The binder covered a largely helical surface of a DNA-binding helix-turn-helix protein from Weissella, where methionines, leucines and an isoleucine formed a hydrophobic patch among charged and polar side chains.

Target sequence: MQLGEKITKLRQKMRMNQGEFARLIHVHQSTVSRYERNHIRPDTDTLLILSSLAEVSIHEFLSNRGE

The starting binder was a 121-residue nanobody (VHH): EVQLVESGGGLVQPGGSLRLSCAASGSISSFTLTAWYRQAPGKGRELVAGIIARDITTYADSVKGRFTISRDNAKNTLYLQMNSLRPEDTAVYYCAFYSYSRETGEPTFYWGQGTLVTVSS

This is the structural model for those sequences.
């Protein structure tokens, strides 16, 4: 599973739209859209937030295993 | 199911301070997100501050440096310390907790009923 898809699934698990999720992780809504389409990769600080919301390590969150 | 009760709202002058409390009927340490939202008249509900997982805090840009979120897991209480209050901070403040039930597989947001904060001369 690619990173963008993992981010989409995390957001949907939390029942948030992209705007709400963007506000939660302190990015613009368009940035969330770009993350989810694999157009850009989140920086390290954002990956820490995302992996914490997903309750896994950054290493596990970035892993292709568990797809 | 957890019940959330906000308190600490009231009328305060610009530049003043208030501390909001959100008492939970059960343990708050298992929630992935514990947060404060606010809704001003005629506006949508917006995130003010949150604690993600154990210790990652997030704040709306408009409150950074003025508001501090914290929690006391032993008392099952989430706090919002609001300093340097402005008329624009006038809103109903809600606490919200997010959890994912491993037992049912269902994500759930729990919301309090809100506490009014009015910042006015």
């Amino acid at each position: 599973m690619q990173l963008g898809e993992k981010i989409t699934k995390l957001r949907q698990k939390m029942r948030m739209n992209q705007g709400e999720f963007a506000r939660l992780i302190h990015v613009h809504q368009s940035t969330v859209s770009r993350y989810e389409r694999n157009h850009i990769r989140p920086d390290t600080d954002t990956l820490l937030i995302l992996s914490s919301l997903a309750e896994v390590s950054i290493h596990e969150f970035l892993s292709n295993r568990g797809e | 199911e957890v019940q959330l009760v906000e308190s600490g709202g009231g009328l305060v002058q610009p530049g003043g301070s208030l501390r909001l409390s959100c008492a939970a009927s059960g343990s708050i340490s298992s929630f992935t997100l514990t947060a404060w939202y606010r809704q001003a008249p005629g506006k949508g509900r917006e995130l003010v501050a949150g604690i993600i997982a154990r210790d990652i805090t997030t704040y709306a840009d408009s409150v950074k440096g003025r508001f501090t979120i914290s929690r006391d897991n032993a008392k099952n209480t989430l706090y919002l310390q609001m300093n340097s209050l402005r008329p624009e901070d006038t809103a109903v403040y809600y606490c919200a907790f997010y959890s994912y039930s491993r037992e049912t597989g269902e994500p759930t947001f729990y919301w309090g009923q809100g506490t009014l904060v009015t910042v006015s001369s």

The site comprised target K13, M14, R23, L24, L48, I49, S52, L53 and E60 in helices, and R15, M16, H26, E55 and V56 in loops. Residues were numbered sequentially along each chain, without an antibody numbering scheme. All structures were predicted and every outcome came from comparing modelled interfaces, so nothing was measured. Each mutant was made from the baseline, the best design up to that point, and judged against it.

The first mutant combined I52E in CDR2 with Y98F in CDR3. The starting nanobody could not be placed reliably on the target, so neither old residue had known partners. Computed binding went down. The mutant's placement was also uncertain, and the cost of putting a charge at a hydrophobic position could not be separated from that of removing the tyrosine hydroxyl.

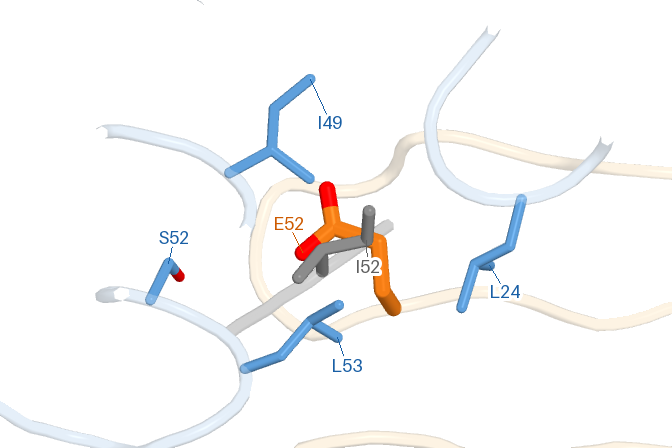
Binder edit I52E is shown with target L24, I49, S52 and L53, with the old side chain in gray, the new one in orange and target residues in blue. Each close-up shows one of several predicted models, with close polar atoms joined by dashes; the discussion ignores those that don't recur across predictions.

Y98K replaced the same CDR3 tyrosine, its contacts still undefined, with a flexible, positively charged lysine. This mutant was predicted to bind more weakly. No dependable pose emerged to explain why, although a charged chain would be a poor substitute if the ring normally lay against nonpolar atoms.

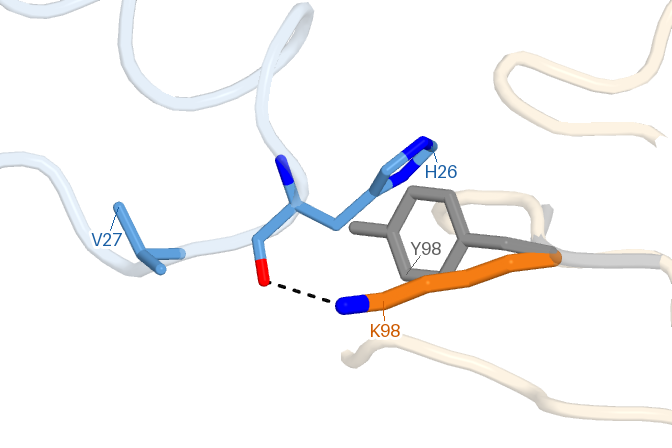
Binder edit Y98K is shown with target H26 and V27, the old binder overlaid on the new pose.

T58H in CDR2 came with Y100D in CDR3, exchanging a threonine for histidine and a tyrosine for a short acid. Neither original residue had an assignable contact. The pair was expected to reduce affinity. The complex remained ill defined, and either edit could have been responsible.

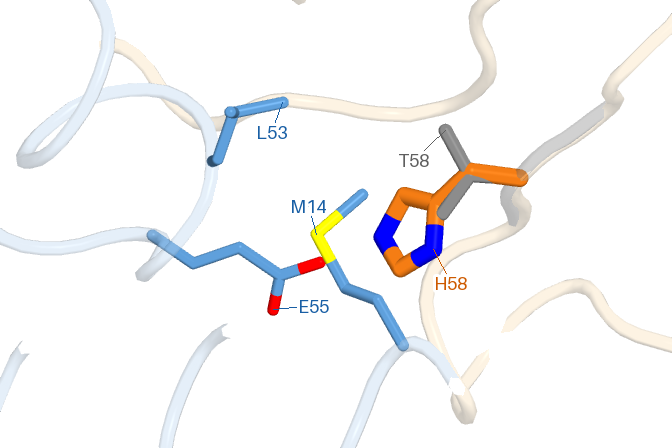
Binder edit T58H is shown with target M14, L53 and E55, the old binder overlaid on the new pose.

T58F put a large aromatic ring in place of that CDR2 threonine, whose partners were unknown. Computed binding fell. The phenylalanine could not be located on the target with confidence, leaving added bulk and the missing hydroxyl as equally plausible causes.

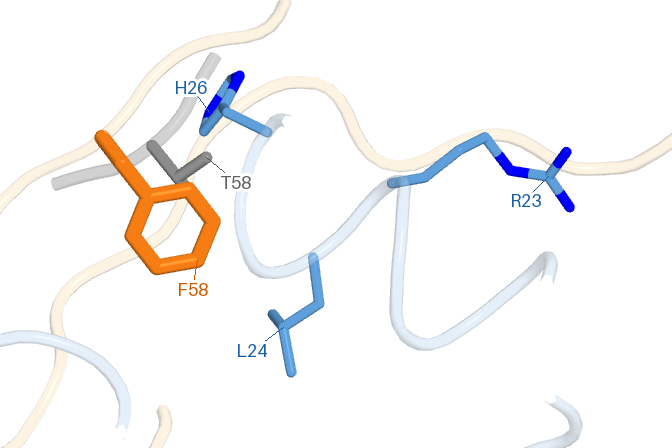
Binder edit T58F appears beside target R23, L24 and H26.

T58V kept the size and branching of the same unplaced threonine but swapped its hydroxyl for a methyl group. Weaker binding was predicted, again without a trustworthy pose. Because valine fell short as phenylalanine had, bulk alone was an unlikely explanation. The hydroxyl, which histidine also lacked, seemed the more probable requirement.

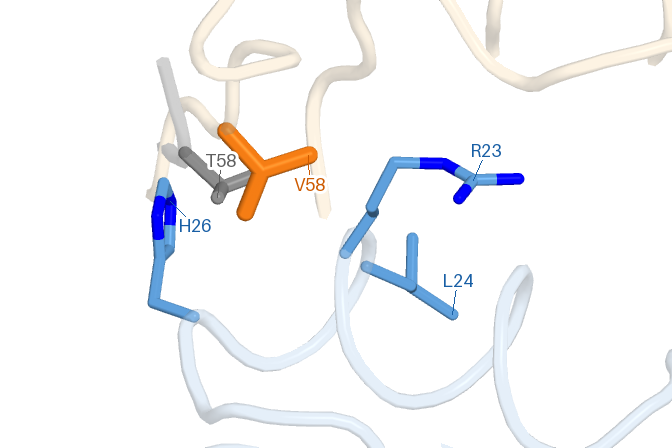
Binder edit T58V appears beside target R23, L24 and H26.

T32F made a CDR1 position larger and nonpolar, while I52T made a CDR2 position smaller and more polar. The baseline offered no reliable contacts for either. Together the edits were expected to lower affinity. With the binding mode still unresolved, there was no structural basis for blaming one over the other.

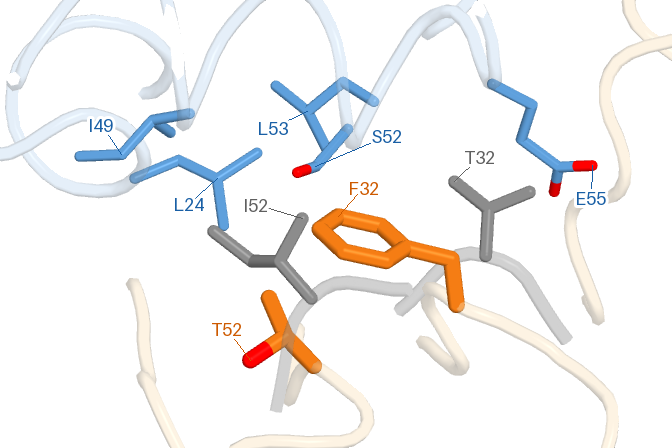
Binder edits T32F and I52T are drawn with target L24, I49, S52, L53 and E55.

F31I removed an aromatic ring from CDR1, and P107A removed a backbone constraint from CDR3. What the old residues touched was unknown. Computed binding declined, and the mutant had no credible pose to account for it. The starting design remained the baseline.

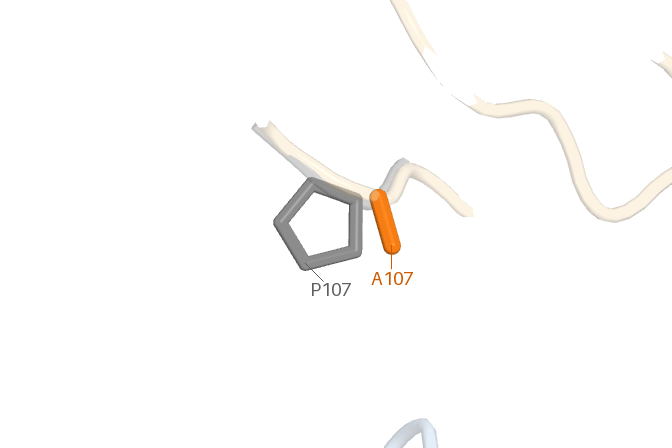
Binder edit P107A is shown with the old binder overlaid on the new pose and no target residue near enough to draw.

Y100G and F109Q took two aromatic rings out of CDR3, neither with established contacts. This mutant was predicted to bind far more tightly, and it became the baseline. The nanobody now had a defined pose, in which the backbone of G100 hydrogen-bonded to target E55 and Q109 grazed target M14 and R15. Glycine has no side chain and allows unusual backbone angles, so it may have let the loop settle close to the target, although neither edit was tested alone.

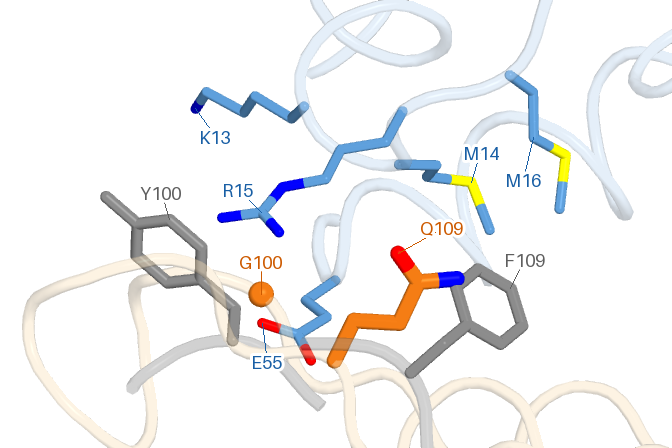
Binder edits Y100G and F109Q are drawn with target K13, M14, R15, M16 and E55.

A53S in CDR2 was paired with P107A in CDR3. Binder A53 had made slight contact with target S52, and P107 had rested against target K13. Computed binding dropped sharply, and the pose became uncertain again. Proline both stiffens a loop and offers a nonpolar ring to the hydrocarbon stem of a lysine, so its loss was a plausible cause. However, both mutants carrying P107A also carried another edit.

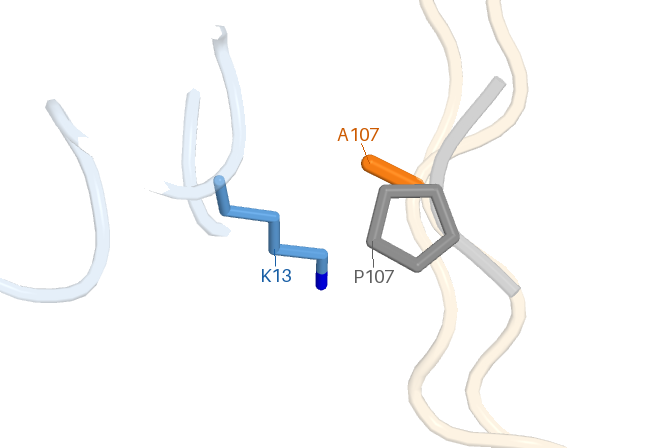
Binder edit P107A is shown next to target K13.

T108D introduced a negative charge at a CDR3 position that had no consistent contact with the target. The edit was expected to enhance affinity and was carried forward. D108 only brushed target K13. Elsewhere, binder S101 gained a hydrogen bond to target E55, while binder R102 lost its hydrogen bond to the E55 backbone and its salt bridge with target E60. An acid probably suited the positive surroundings of target K13 and R15, since opposite charges attract without close packing.

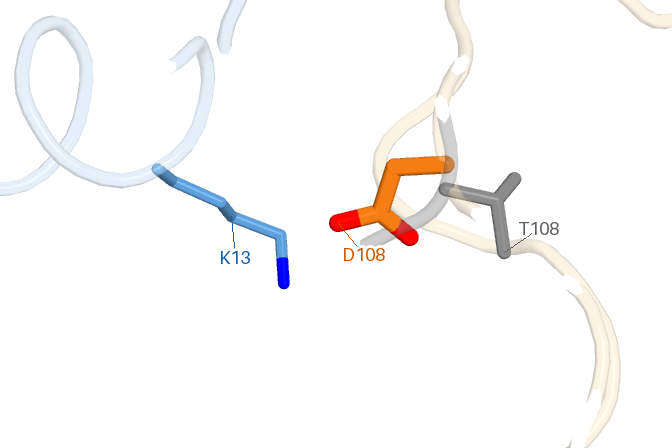
Binder edit T108D is shown next to target K13.

Y98W and G105P both lay in CDR3, where Y98 had packed against target M14 and G105 had no regular target partner. Computed binding went up, and both edits joined the baseline. W98 still lay on target M14, and P105 still made no lasting contact. The broader indole ring may have covered the methionine better, or proline may have restrained the loop in a useful shape. The contacts did not distinguish these possibilities.

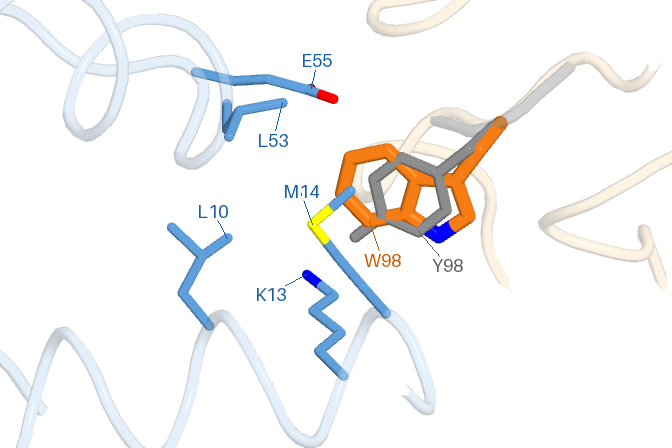
Binder edit Y98W is drawn among target L10, K13, M14, L53 and E55.

S99N was combined with Q109F, which restored the original phenylalanine in CDR3. Binder S99 had hydrogen-bonded to target E55, and Q109 had only skimmed target R15. The mutant was predicted to bind more tightly and replaced the baseline. N99 made little contact with target E55, but F109 packed against target M16. Binder I52 moved from target L24 to S52, P107 packed against target K13, and R102 regained its salt bridge with target E60, while G100 lost its backbone bond to target E55.

Aromatic rings pair well with methionine, which may have outweighed the lost hydrogen bonds, though S99N could also have contributed. The result further suggested that the earlier large gain had owed more to Y100G than to F109Q.

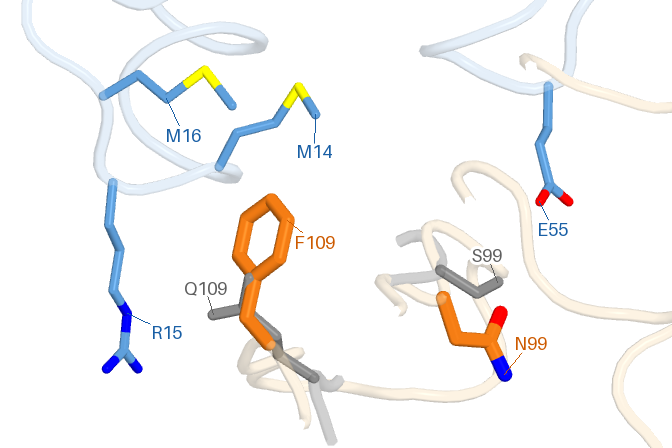
Binder edits Q109F and S99N are drawn with target M14, R15, M16 and E55.

D55G in CDR2 and E106V in CDR3 each removed an acid from the binder. D55 had no persistent partner, and E106 had lightly touched target R15. The pair was expected to reduce affinity greatly. Neither new residue held a target contact, and although binder I56 gained packing against target I49, R102 lost its salt bridge with target E60. Less attraction to the target's basic residues or a looser CDR2 might have mattered, but the direct contacts did not explain so large a loss.

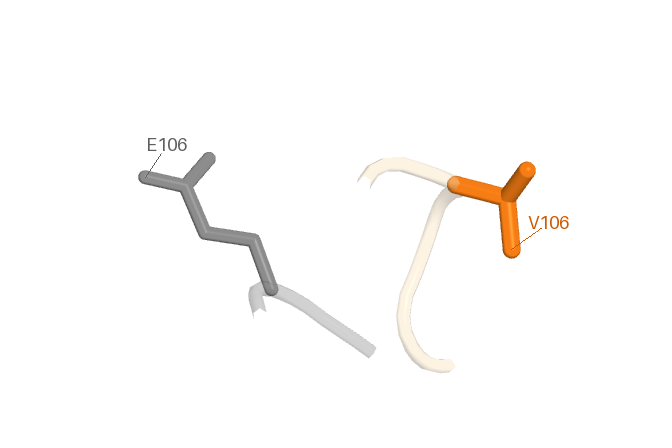
Binder edit E106V is shown with the old binder overlaid on the new pose and no target residue within drawing range.

R54S in CDR2 and T104S in CDR3 placed serines at two positions that had not steadily engaged the target. Computed binding went down. Neither serine engaged it either, so the contacts left the decline unexplained.

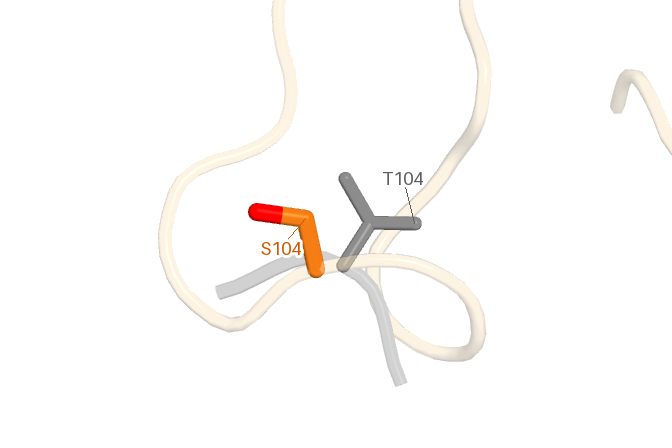
Binder edit T104S is shown with no target residue close enough to draw.

T104S was then made alone, removing a methyl group from a threonine with no stable target contact. Predicted binding was essentially unchanged, and the baseline was kept. S104 found no partner, and the salt bridge between binder R102 and target E60 disappeared at no evident cost. This pointed to R54S as the likely liability in the preceding pair, perhaps through an indirect effect on CDR2.

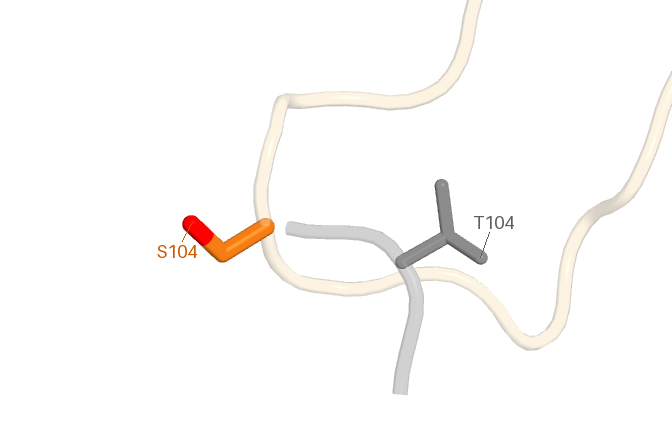
Binder edit T104S is shown with the old binder overlaid on the new pose and no target residue near enough to include.

L33F enlarged a CDR1 side chain while I52A shortened one in CDR2. Binder L33 had packed against target L24, and I52 against target S52 and L53. Much weaker binding was predicted. F33 reached target M14, M16, L24 and L53, but A52 merely grazed target L24, and the whole pose shifted. Binder T32, L47 and I56 lost their packing against target L53, L24 and L48, respectively. Binder Y37 gained a hydrogen bond to the backbone of target M14, but binder R45 came near target R15 and binder E46 near target E20.

The larger ring, the space left by the isoleucine, or both had probably tipped the nanobody into a poorer fit. Wider contact at one residue apparently could not offset lost packing and like-charge repulsion elsewhere.

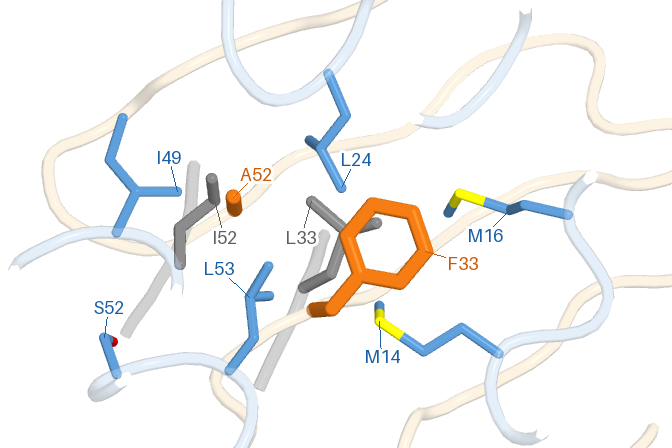
Binder edits L33F and I52A are drawn with target M14, M16, L24, I49, S52 and L53.

G100V added a branched side chain to the CDR3 glycine, whose backbone hydrogen-bonded to target K13 in this baseline. Computed binding fell steeply. V100 packed against target E55 in place of that bond, and binder R102 lost its salt bridge with target E60. That bridge had been lost before without harm, so the glycine itself probably mattered more. A need for close backbone approach or glycine's flexibility would also fit the poorer designs with tyrosine or aspartate here.

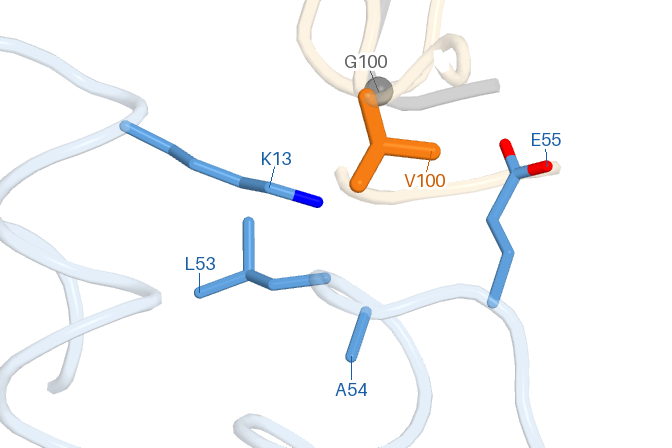
Binder edit G100V is drawn with target K13, L53, A54 and E55.

The best design overall was the baseline reached with S99N and Q109F. It differed from the start by Y98W, S99N, Y100G, G105P and T108D, all in CDR3. It had a confidently modelled interface and was predicted to bind far more tightly than the starting nanobody.

Final sequence: EVQLVESGGGLVQPGGSLRLSCAASGSISSFTLTAWYRQAPGKGRELVAGIIARDITTYADSVKGRFTISRDNAKNTLYLQMNSLRPEDTAVYYCAFWNGSRETPEPDFYWGQGTLVTVSS

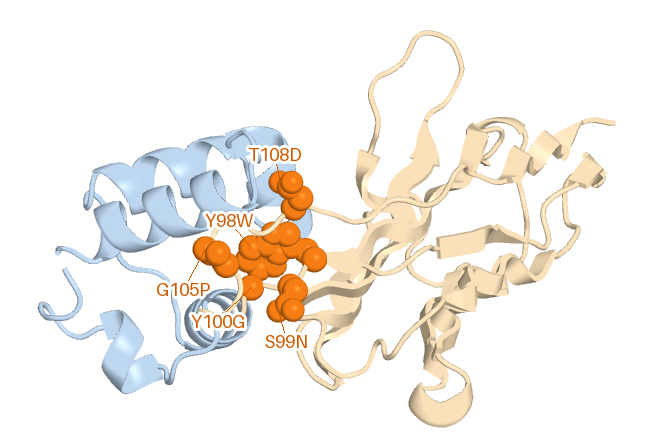
The whole final complex is shown with the target in pale blue, the binder in pale orange and side chains that differ from the start as orange spheres.

The predictions favored a binder that covered the target's methionines with aromatic rings and met the neighboring basic residues with a close-fitting CDR3. Binder W98 lay on target K13 and M14, F109 on target M16 and P107 on target K13. The best-supported choices were glycine at binder position 100, its backbone bonded to target K13, and aspartate at 108, which in the final model formed a salt bridge with target R15. The bridge from binder R102 to target E60 was present but appeared dispensable.

Over the target's leucines, the favored design used medium-sized aliphatic side chains: binder L33 and framework L47 on target L24, I52 on target S52 and L53, and I56 on target L48. Polar groups completed the fit. Binder T32 packed against target L53 and hydrogen-bonded to target E55, framework K64 bonded to target H26, and T58 bonded to the backbone of target L24, consistent with a need for its hydroxyl.

On the binder, single edits argued against valine at 100, lysine at 98 and nonpolar replacements at 58. Less directly, because the edits came in pairs, the predictions also disfavored enlarging T32 or L33, shrinking I52 or making it polar, replacing P107 or R54, and removing the acids D55 and E106 together.